Nanobody design against the bacterial small ribosomal subunit protein bS20

Target sequence: MANSQQARKRATQNTKRRLLNASQRSTMRTHIKSFIKAVESKEKDANALQADYRSATSQLDQSARRGLTHRNKAARLKSRLNRRLKEAVAES

Starting nanobody, numbered sequentially along the chain: QVQLQESGGGLVQAGGSLRLSCAASERISSLKKVGWFRQAPGREREFLAQILIGFGITYYAESVKDRTTISRDNAKNTVYLEMNNLNADDTGIYFCAASKGIFGIGAEAYDYWGQGTQVTVSS

Here is the predicted structure of the unmutated complex.
């Protein structure tokens, strides 16, 4: 009886953690997509783009530290972010 | 009104290196990009490199990317251009330029210009 209740409690906690981690990954992807769209549209001013860039890269670094994103994937996403920014800057 | 001052030009031996400095009348953190250009006699101004100050991202002209580095030192309020393995074709006037916008790499994308510093490469 007690072992069965402890197993159910652990299963519930694991489910809550998986849902939180999925939500945090979805938020990170949304930040990255929003920044790329903003830089390619050239509609935001430079200060706003800089703030968005810092927010997106901070979210990537936090996600890698927390283990939500493998550090190799986080590095590839930052590299893509930087490449898209460089392309948009040069296309002016 | 941003004023830029280049220094570090002069006579350099072929195969040698140059290190140019660009000092600004404002904090460089208030600028969005700083770039370096050069102009040989009878030729058009040539883009060499730029740095996006707030992002720390650099862009280099393909012709010089293997031997050129742009960097900044916020404490000294200075942007640097280093170029190695110089040859006679590197002779010209080197200009520092800046903008409060981030888009564009050509001369037309820059609002503030220094007076230029002469670099002469001898063999």
């Amino acid at each position: 009886m007690a072992n069965s209740q402890q197993a159910r409690k652990r299963a519930t906690q694991n489910t809550k953690r998986r849902l939180l981690n999925a939500s945090q990954r979805s938020t990170m992807r949304t930040h990255i997509k929003s920044f790329i769209k903003a830089v390619e549209s050239k509609e935001k001013d430079a200060n706003a783009l800089q703030a968005d860039y810092r927010s997106a890269t901070s979210q990537l670094d936090q996600s890698a530290r927390r283990g939500l994103t493998h550090r190799n994937k986080a590095a590839r996403l930052k590299s893509r972010l930087n490449r898209r920014l460089k392309e948009a800057v040069a296309e002016s | 009104q941003v004023q830029l001052q280049e220094s570090g030009g002069g006579l350099v031996q072929a195969g040698g290196s140059l290190r140019l400095s660009c000092a600004a009348s404002e904090r460089i953190s208030s600028l969005k990009k700083v770039g370096w250009f050069r102009q040989a006699p009878g030729r058009e101004r040539e883009f060499l490199a730029q740095i996006l100050i707030g992002f720390g991202i650099t862009y280099y002209a393909e012709s010089v990317k293997d031997r050129t580095t742009i960097s900044r030192d916020n404490a000294k309020n200075t942007v640097y251009l280093e170029m190695n393995n110089l040859n006679a074709d590197d002779t010209g006037i080197y200009f520092c330029a800046a903008s409060k916008g981030i888009f564009g790499i050509g001369a037309e994308a820059y609002d503030y210009w220094g007076q230029g510093t002469q670099v002469t490469v001898s063999s």

All structures and binding effects described here were computed, and none was measured.

1. The I102Y variant ranked far worse than the starting design. In CDR3, Ile102 had only grazed the target's Ala46, Leu49, Leu85 and Val89. With tyrosine there, the complex could not be modelled reliably, perhaps because the larger, polar-tipped ring did not fit these mostly hydrophobic surroundings.

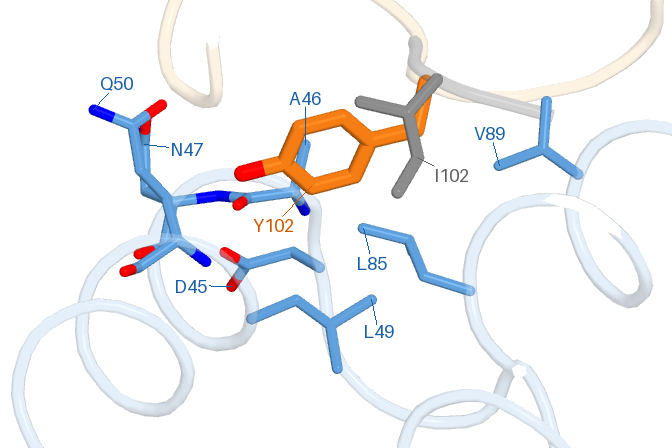
I102Y laid onto the earlier pose near target Ala46, Leu49 and Val89, with the old side chain gray, the new one orange and target residues blue. These views use one predicted model apiece and draw its polar contacts as dashes; the text counts only contacts that most of the models share.

2. Combining F55V, T58M, F103W and G104I sharply lowered predicted affinity and left no dependable pose. Phe55 in CDR2 had covered the target's Leu49, Gln50, Tyr53 and Leu85, and Phe103 in CDR3 a patch including Val39, Leu49 and Val89. Thr58 and Gly104 had made backbone hydrogen bonds with target Lys86 and Val89. Resizing both aromatic anchors and adding bulk at both bonds left no single edit to blame.

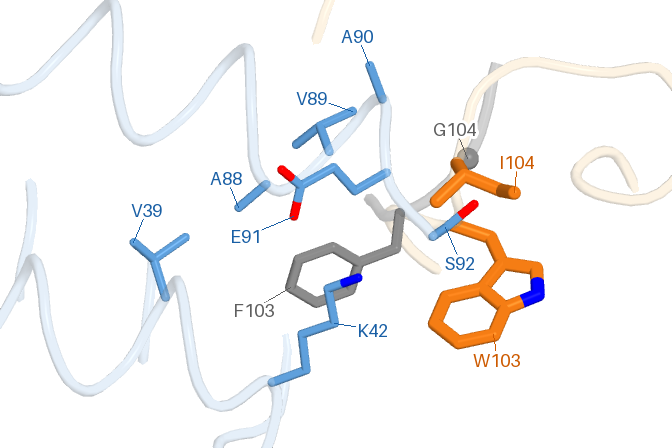
F103W and G104I overlaid on the earlier pose, with target Val39, Ala88 and Val89.

3. With K32R, F55A, F103Y and I105A, the design ranked much worse. Lys32 in CDR1 had hydrogen-bonded to target Asn47, and Ile105 had rested against target Ala90. The variant's placement was uncertain. Losing hydrophobic surface at 55 and 105, or adding a hydroxyl at 103, could each have contributed.

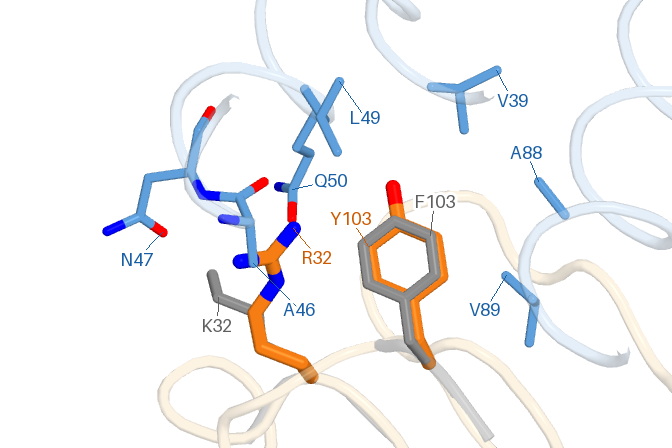
F103Y and K32R superimposed on the earlier pose, with target Val39, Asn47 and Leu49.

4. Predicted affinity rose with K32R, Q50F, G54W and F55L, and all four were carried forward. Arg32 kept the hydrogen bond to target Asn47. In CDR2, two marginal positions became real contacts: Phe50 lay against target Val89, while Trp54 met target Gln50 and made a backbone hydrogen bond with target Arg54. The smaller Leu55 traded the target's Leu49 and Leu85 for Arg54, keeping Gln50 and Tyr53. Elsewhere, binder Tyr59 and Ile102 gained contacts, while Ile57 and Phe103 lost some. The new rings plausibly buried more surface, though the gain belonged to the set.

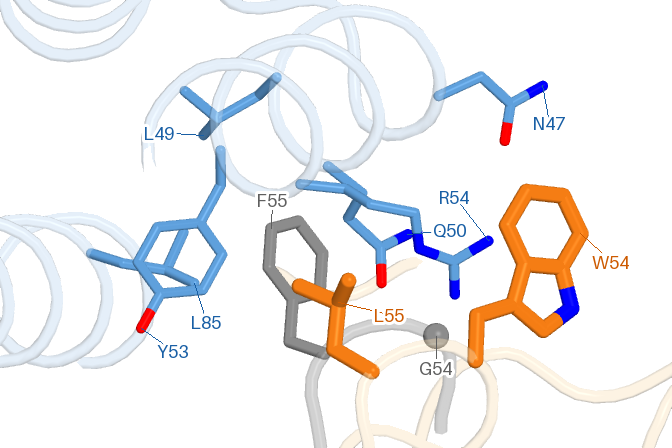
F55L and G54W beside target Gln50, Tyr53 and Arg54.

5. I57L ranked worse than the best design so far. This CDR2 side chain kept its contact with target Lys86 but moved from the target's Tyr53 to Leu85. The two isomers are similarly hydrophobic, so branching probably mattered in this setting.

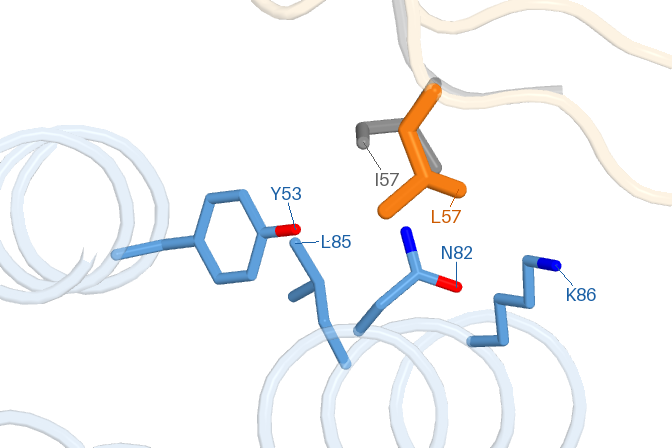
I57L among target Tyr53, Leu85 and Lys86.

6. Together, I57W and I102M were expected to reduce affinity greatly. Ile57 had lain against the target's Tyr53 and Lys86, and Ile102 against Ala46, Gln50 and Val89. No trustworthy binding arrangement emerged. A bulky indole may have crowded the first site, or flexible methionine may have filled the second poorly.

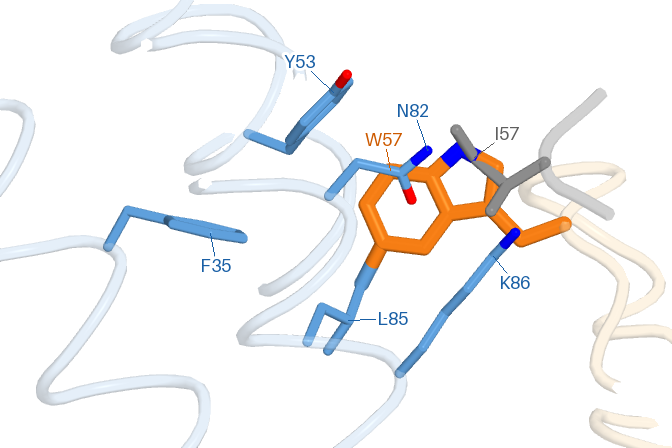
I57W with target Tyr53, Asn82 and Lys86.

7. The I105K variant ranked better and became the best design so far. Like isoleucine, the lysine in CDR3 touched target Ala90, presumably through its hydrocarbon stem. Binder Phe50 also reached Ala90, while Phe103 lost target Ala88. No new salt bridge appeared, and these small shifts did not clearly explain the gain.

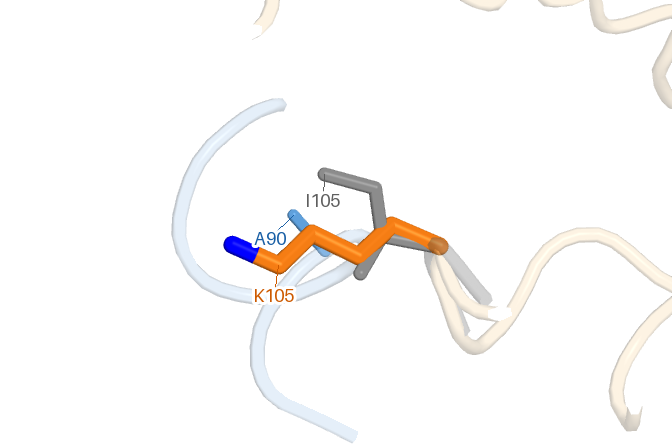
I105K next to target Ala90.

8. Predicted affinity fell steeply with Y59H. In CDR2, Tyr59 had spanned the target's Lys86 and Ala90, whereas histidine reached only Ala90. Binder Phe50 lost Ala90 and Trp54 lost its backbone hydrogen bond, despite a few new contacts elsewhere. The smaller, more polar ring seemed a poorer support for this part of the interface.

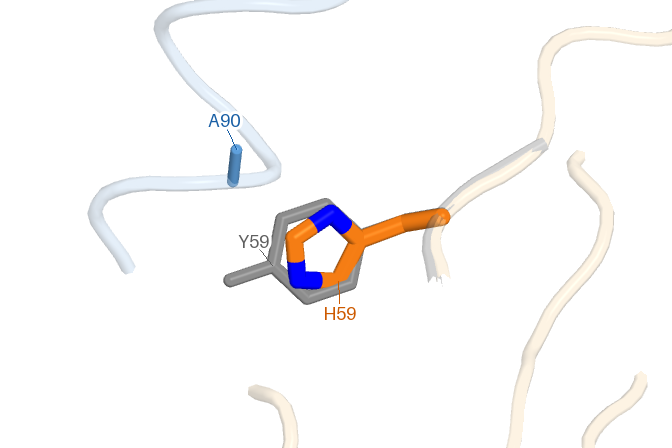
Y59H near target Ala90, with the old binder laid onto the new pose.

9. On its own, F103Y ranked far worse. Tyrosine retained phenylalanine's contacts with the target's Ala46, Leu49, Val89 and Ser92, losing only Lys44. That seemed too little to explain the drop. A plausible cost was placing a hydroxyl in a largely nonpolar site without gaining a hydrogen bond to the target.

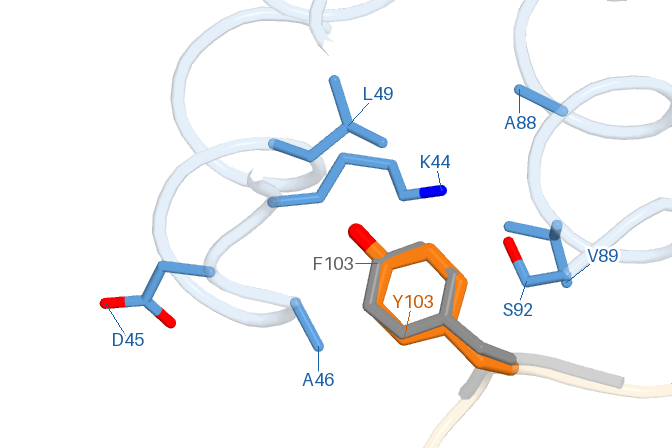
F103Y with target Lys44, Leu49 and Val89.

10. Pairing F50L with L52V brought a large fall in predicted affinity. Both smaller CDR2 side chains still touched target Val89, but position 50 no longer reached target Ala90. Binder Trp54 shifted from the target's Ala51 and Arg54 toward Tyr53 and Leu85. Less hydrophobic bulk may have let the loop settle less favorably.

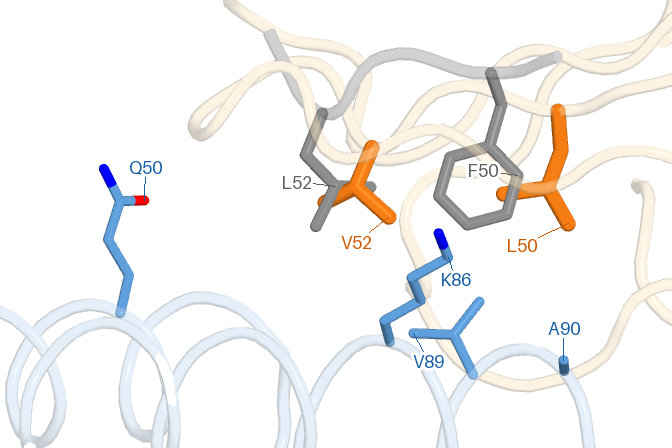
F50L and L52V near target Val89 and Ala90.

11. The variant carrying L52R and L55I ranked much worse. Leu52 had rested on target Val89, and Leu55 on the target's Gln50, Tyr53 and Arg54. The new complex could not be placed with confidence. A charge against valine was the more obvious chemical mismatch, but the changed branching at 55 was not tested separately.

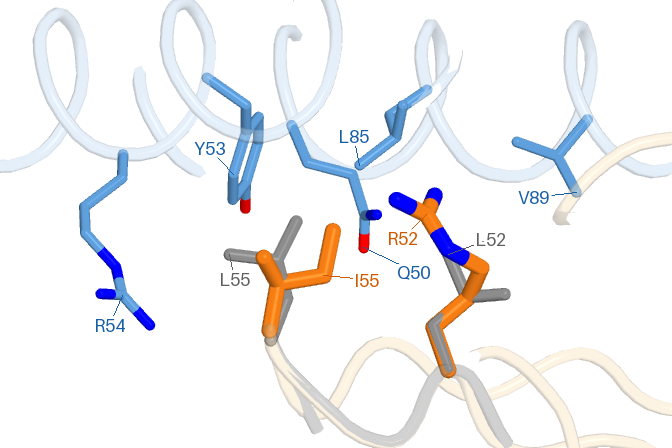
L52R and L55I laid onto the earlier pose, with target Tyr53, Arg54 and Val89.

12. F50H was expected to reduce affinity substantially. Phenylalanine had covered the target's Val89 and Ala90, whereas histidine only brushed Val89. Binder Trp54 again lost the target's Ala51 and Arg54. Together with the Leu50 variant, this suggested that the site preferred a large nonpolar ring.

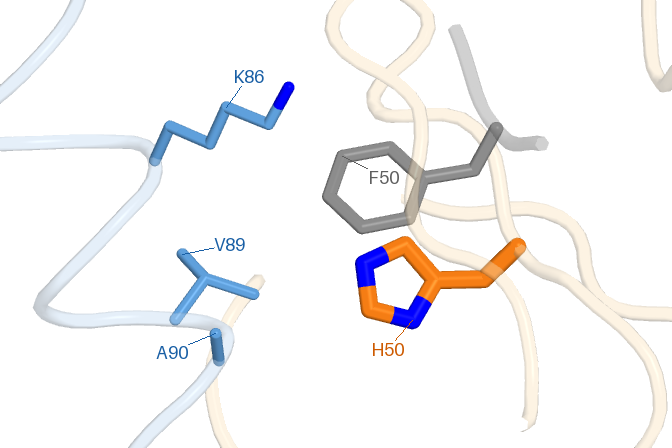
F50H beside target Lys86, Val89 and Ala90.

13. Made together, I57L and I102Y raised predicted affinity, and both were kept. Tyr102 preserved isoleucine's contacts with the target's Ala46, Gln50 and Val89 and added a hydrogen bond to Gln50. Binder Arg32 also bonded to that glutamine, and Lys33 reached target Val89. Leu57 left the target's Tyr53 and Lys86 for Asn82, and Trp54 gave up its backbone hydrogen bond. Each edit had ranked worse alone in an earlier design, so their value evidently depended on context. The new bonds to target Gln50 offered a plausible explanation, without isolating either edit.

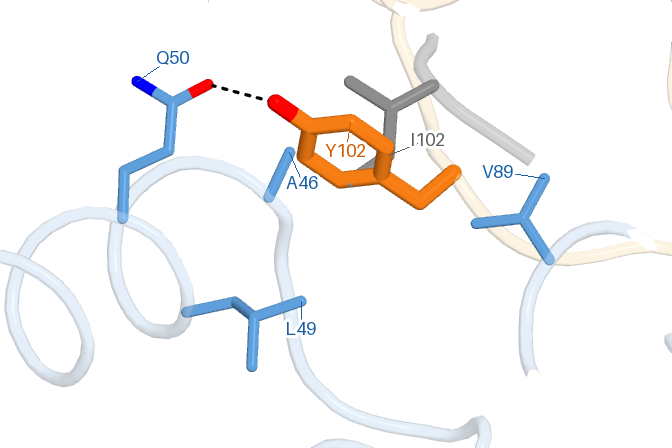
I102Y with target Ala46, Gln50 and Val89.

14. G104L ranked far below the best design so far. Gly104 had made a backbone hydrogen bond with Ser92, the target's last residue, and leucine left the pose unresolved. Glycine permits close approach and unusual backbone angles, either of which CDR3 may have needed here.

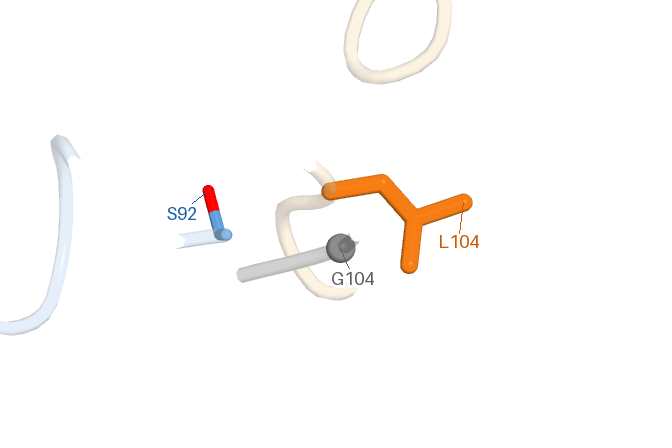
G104L near target Ser92.

15. Predicted affinity dropped markedly with Y102K and F103Y, and no reliable complex was obtained. The first edit removed the tyrosine that bonded to target Gln50 and brought a charge toward the target's Ala46 and Val89. The second added a hydroxyl to the ring lying against target Leu49, Ala88 and Val89, a change already unfavorable alone.

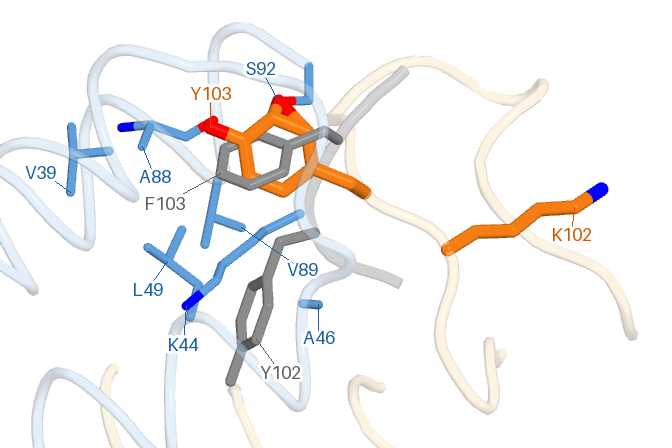
F103Y and Y102K overlaid on the earlier pose, with target Ala46, Leu49 and Val89.

16. The W54E variant ranked far worse. Trp54 had stretched across the target's Gln50, Tyr53 and Arg54. Glutamate might in principle have paired with that arginine, but it yielded no credible pose, suggesting that broad ring contact mattered more than opposite charge.

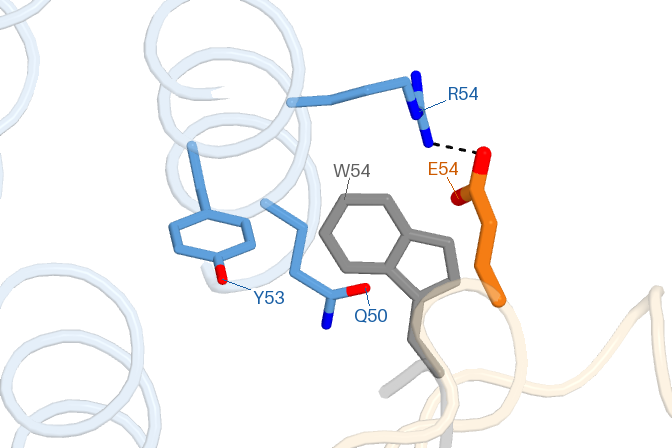
W54E beside target Gln50, Tyr53 and Arg54.

17. R32K with Y102L was expected to reduce affinity considerably. Lys32 still touched target Ala46 and bonded to Asn47, and Leu102 still met the target's Ala46 and Val89, but both hydrogen bonds to target Gln50 vanished. Binder Phe50 and Leu52 also lost target Lys86. New contacts from Gly104 and Lys105 did not compensate, consistent with a useful role for the paired bonds.

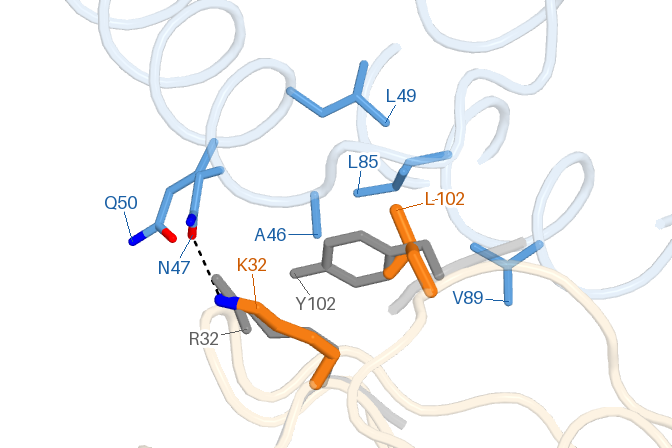
Y102L and R32K with target Ala46, Asn47 and Gln50.

18. A variant with F50Y, L57F, Y102R and G104Y ranked much worse and had no well-defined pose. It added a hydroxyl to the ring facing the target's Val89 and Ala90, enlarged the residue at target Asn82, replaced a partner of target Gln50 and put a ring where glycine had approached target Ser92. Any of these could have been responsible.

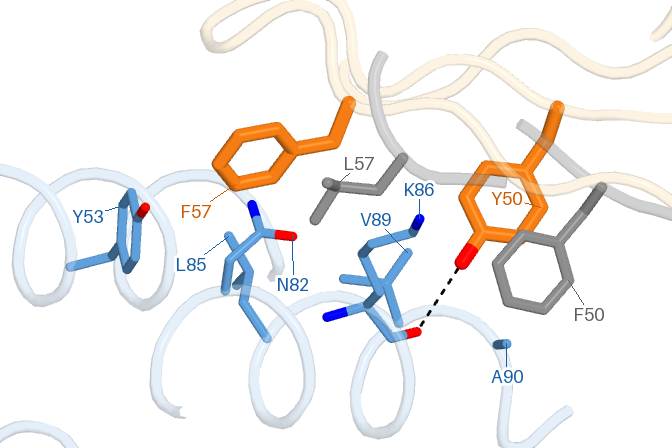
F50Y and L57F superimposed on the earlier pose, with target Asn82, Val89 and Ala90.

19. G101L left predicted affinity essentially unchanged and was not kept. In CDR3, Gly101 had only skimmed target Ala46, and leucine found no consistent contact, while binder Lys33 lost target Val89. The added side chain probably pointed away from useful target surface.

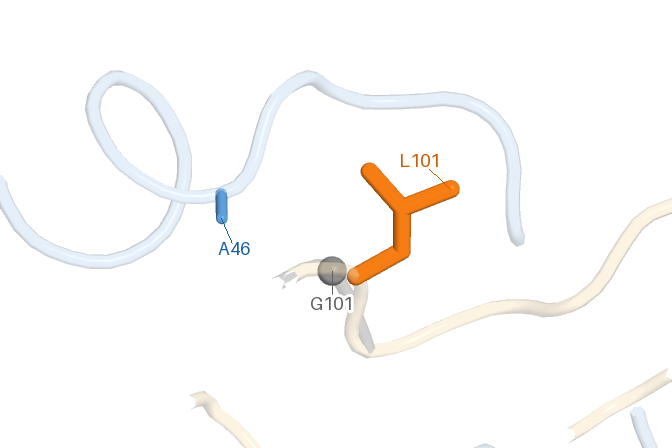
G101L near target Ala46.

The best design overall was variant 13, carrying K32R, Q50F, G54W, F55L, I57L, I102Y and I105K. It ranked far better than the start, and its interface was predicted with confidence.

Final sequence: QVQLQESGGGLVQAGGSLRLSCAASERISSLRKVGWFRQAPGREREFLAFILIWLGLTYYAESVKDRTTISRDNAKNTVYLEMNNLNADDTGIYFCAASKGYFGKGAEAYDYWGQGTQVTVSS

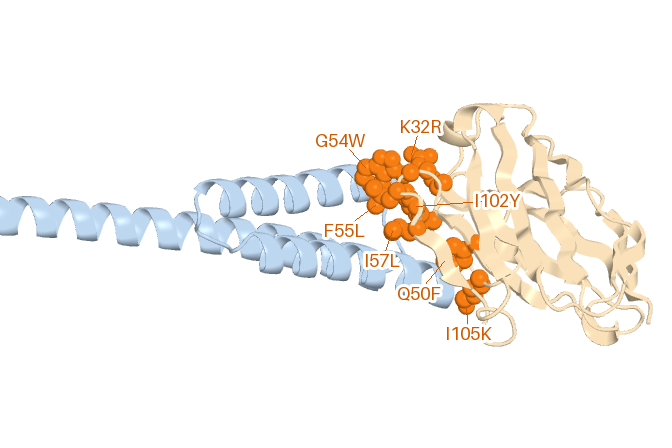
The final complex, with the target pale blue, the binder pale orange and side chains that differ from the start as orange spheres.

The predictions favored hydrophobic cover for the target's helical surface around Leu49, Leu85, Lys86, Val89 and Ala90. Binder Phe50, Leu52, Tyr59 and Phe103 supplied it, with large rings preferred at 50, 59 and 103. Trp54, assisted by Leu55, covered the neighboring target patch at Gln50, Tyr53 and Arg54. The favored polar contacts were hydrogen bonds from binder Arg32 to target Asn47, from both Arg32 and Tyr102 to target Gln50, and backbone bonds linking binder Thr58 and Gly104 to target Lys86 and Ser92. Lysine was preferred to isoleucine at 105, for unclear reasons.

The predictions argued against histidine at 50 or 59, glutamate at 54, a hydroxyl on the ring at 103 and a bulky replacement for Gly104, while leucine at 101 offered nothing. Leu57 and Tyr102 were favored only together in the remodelled interface, so an edit that ranks poorly alone can merit another test once its neighbors have changed.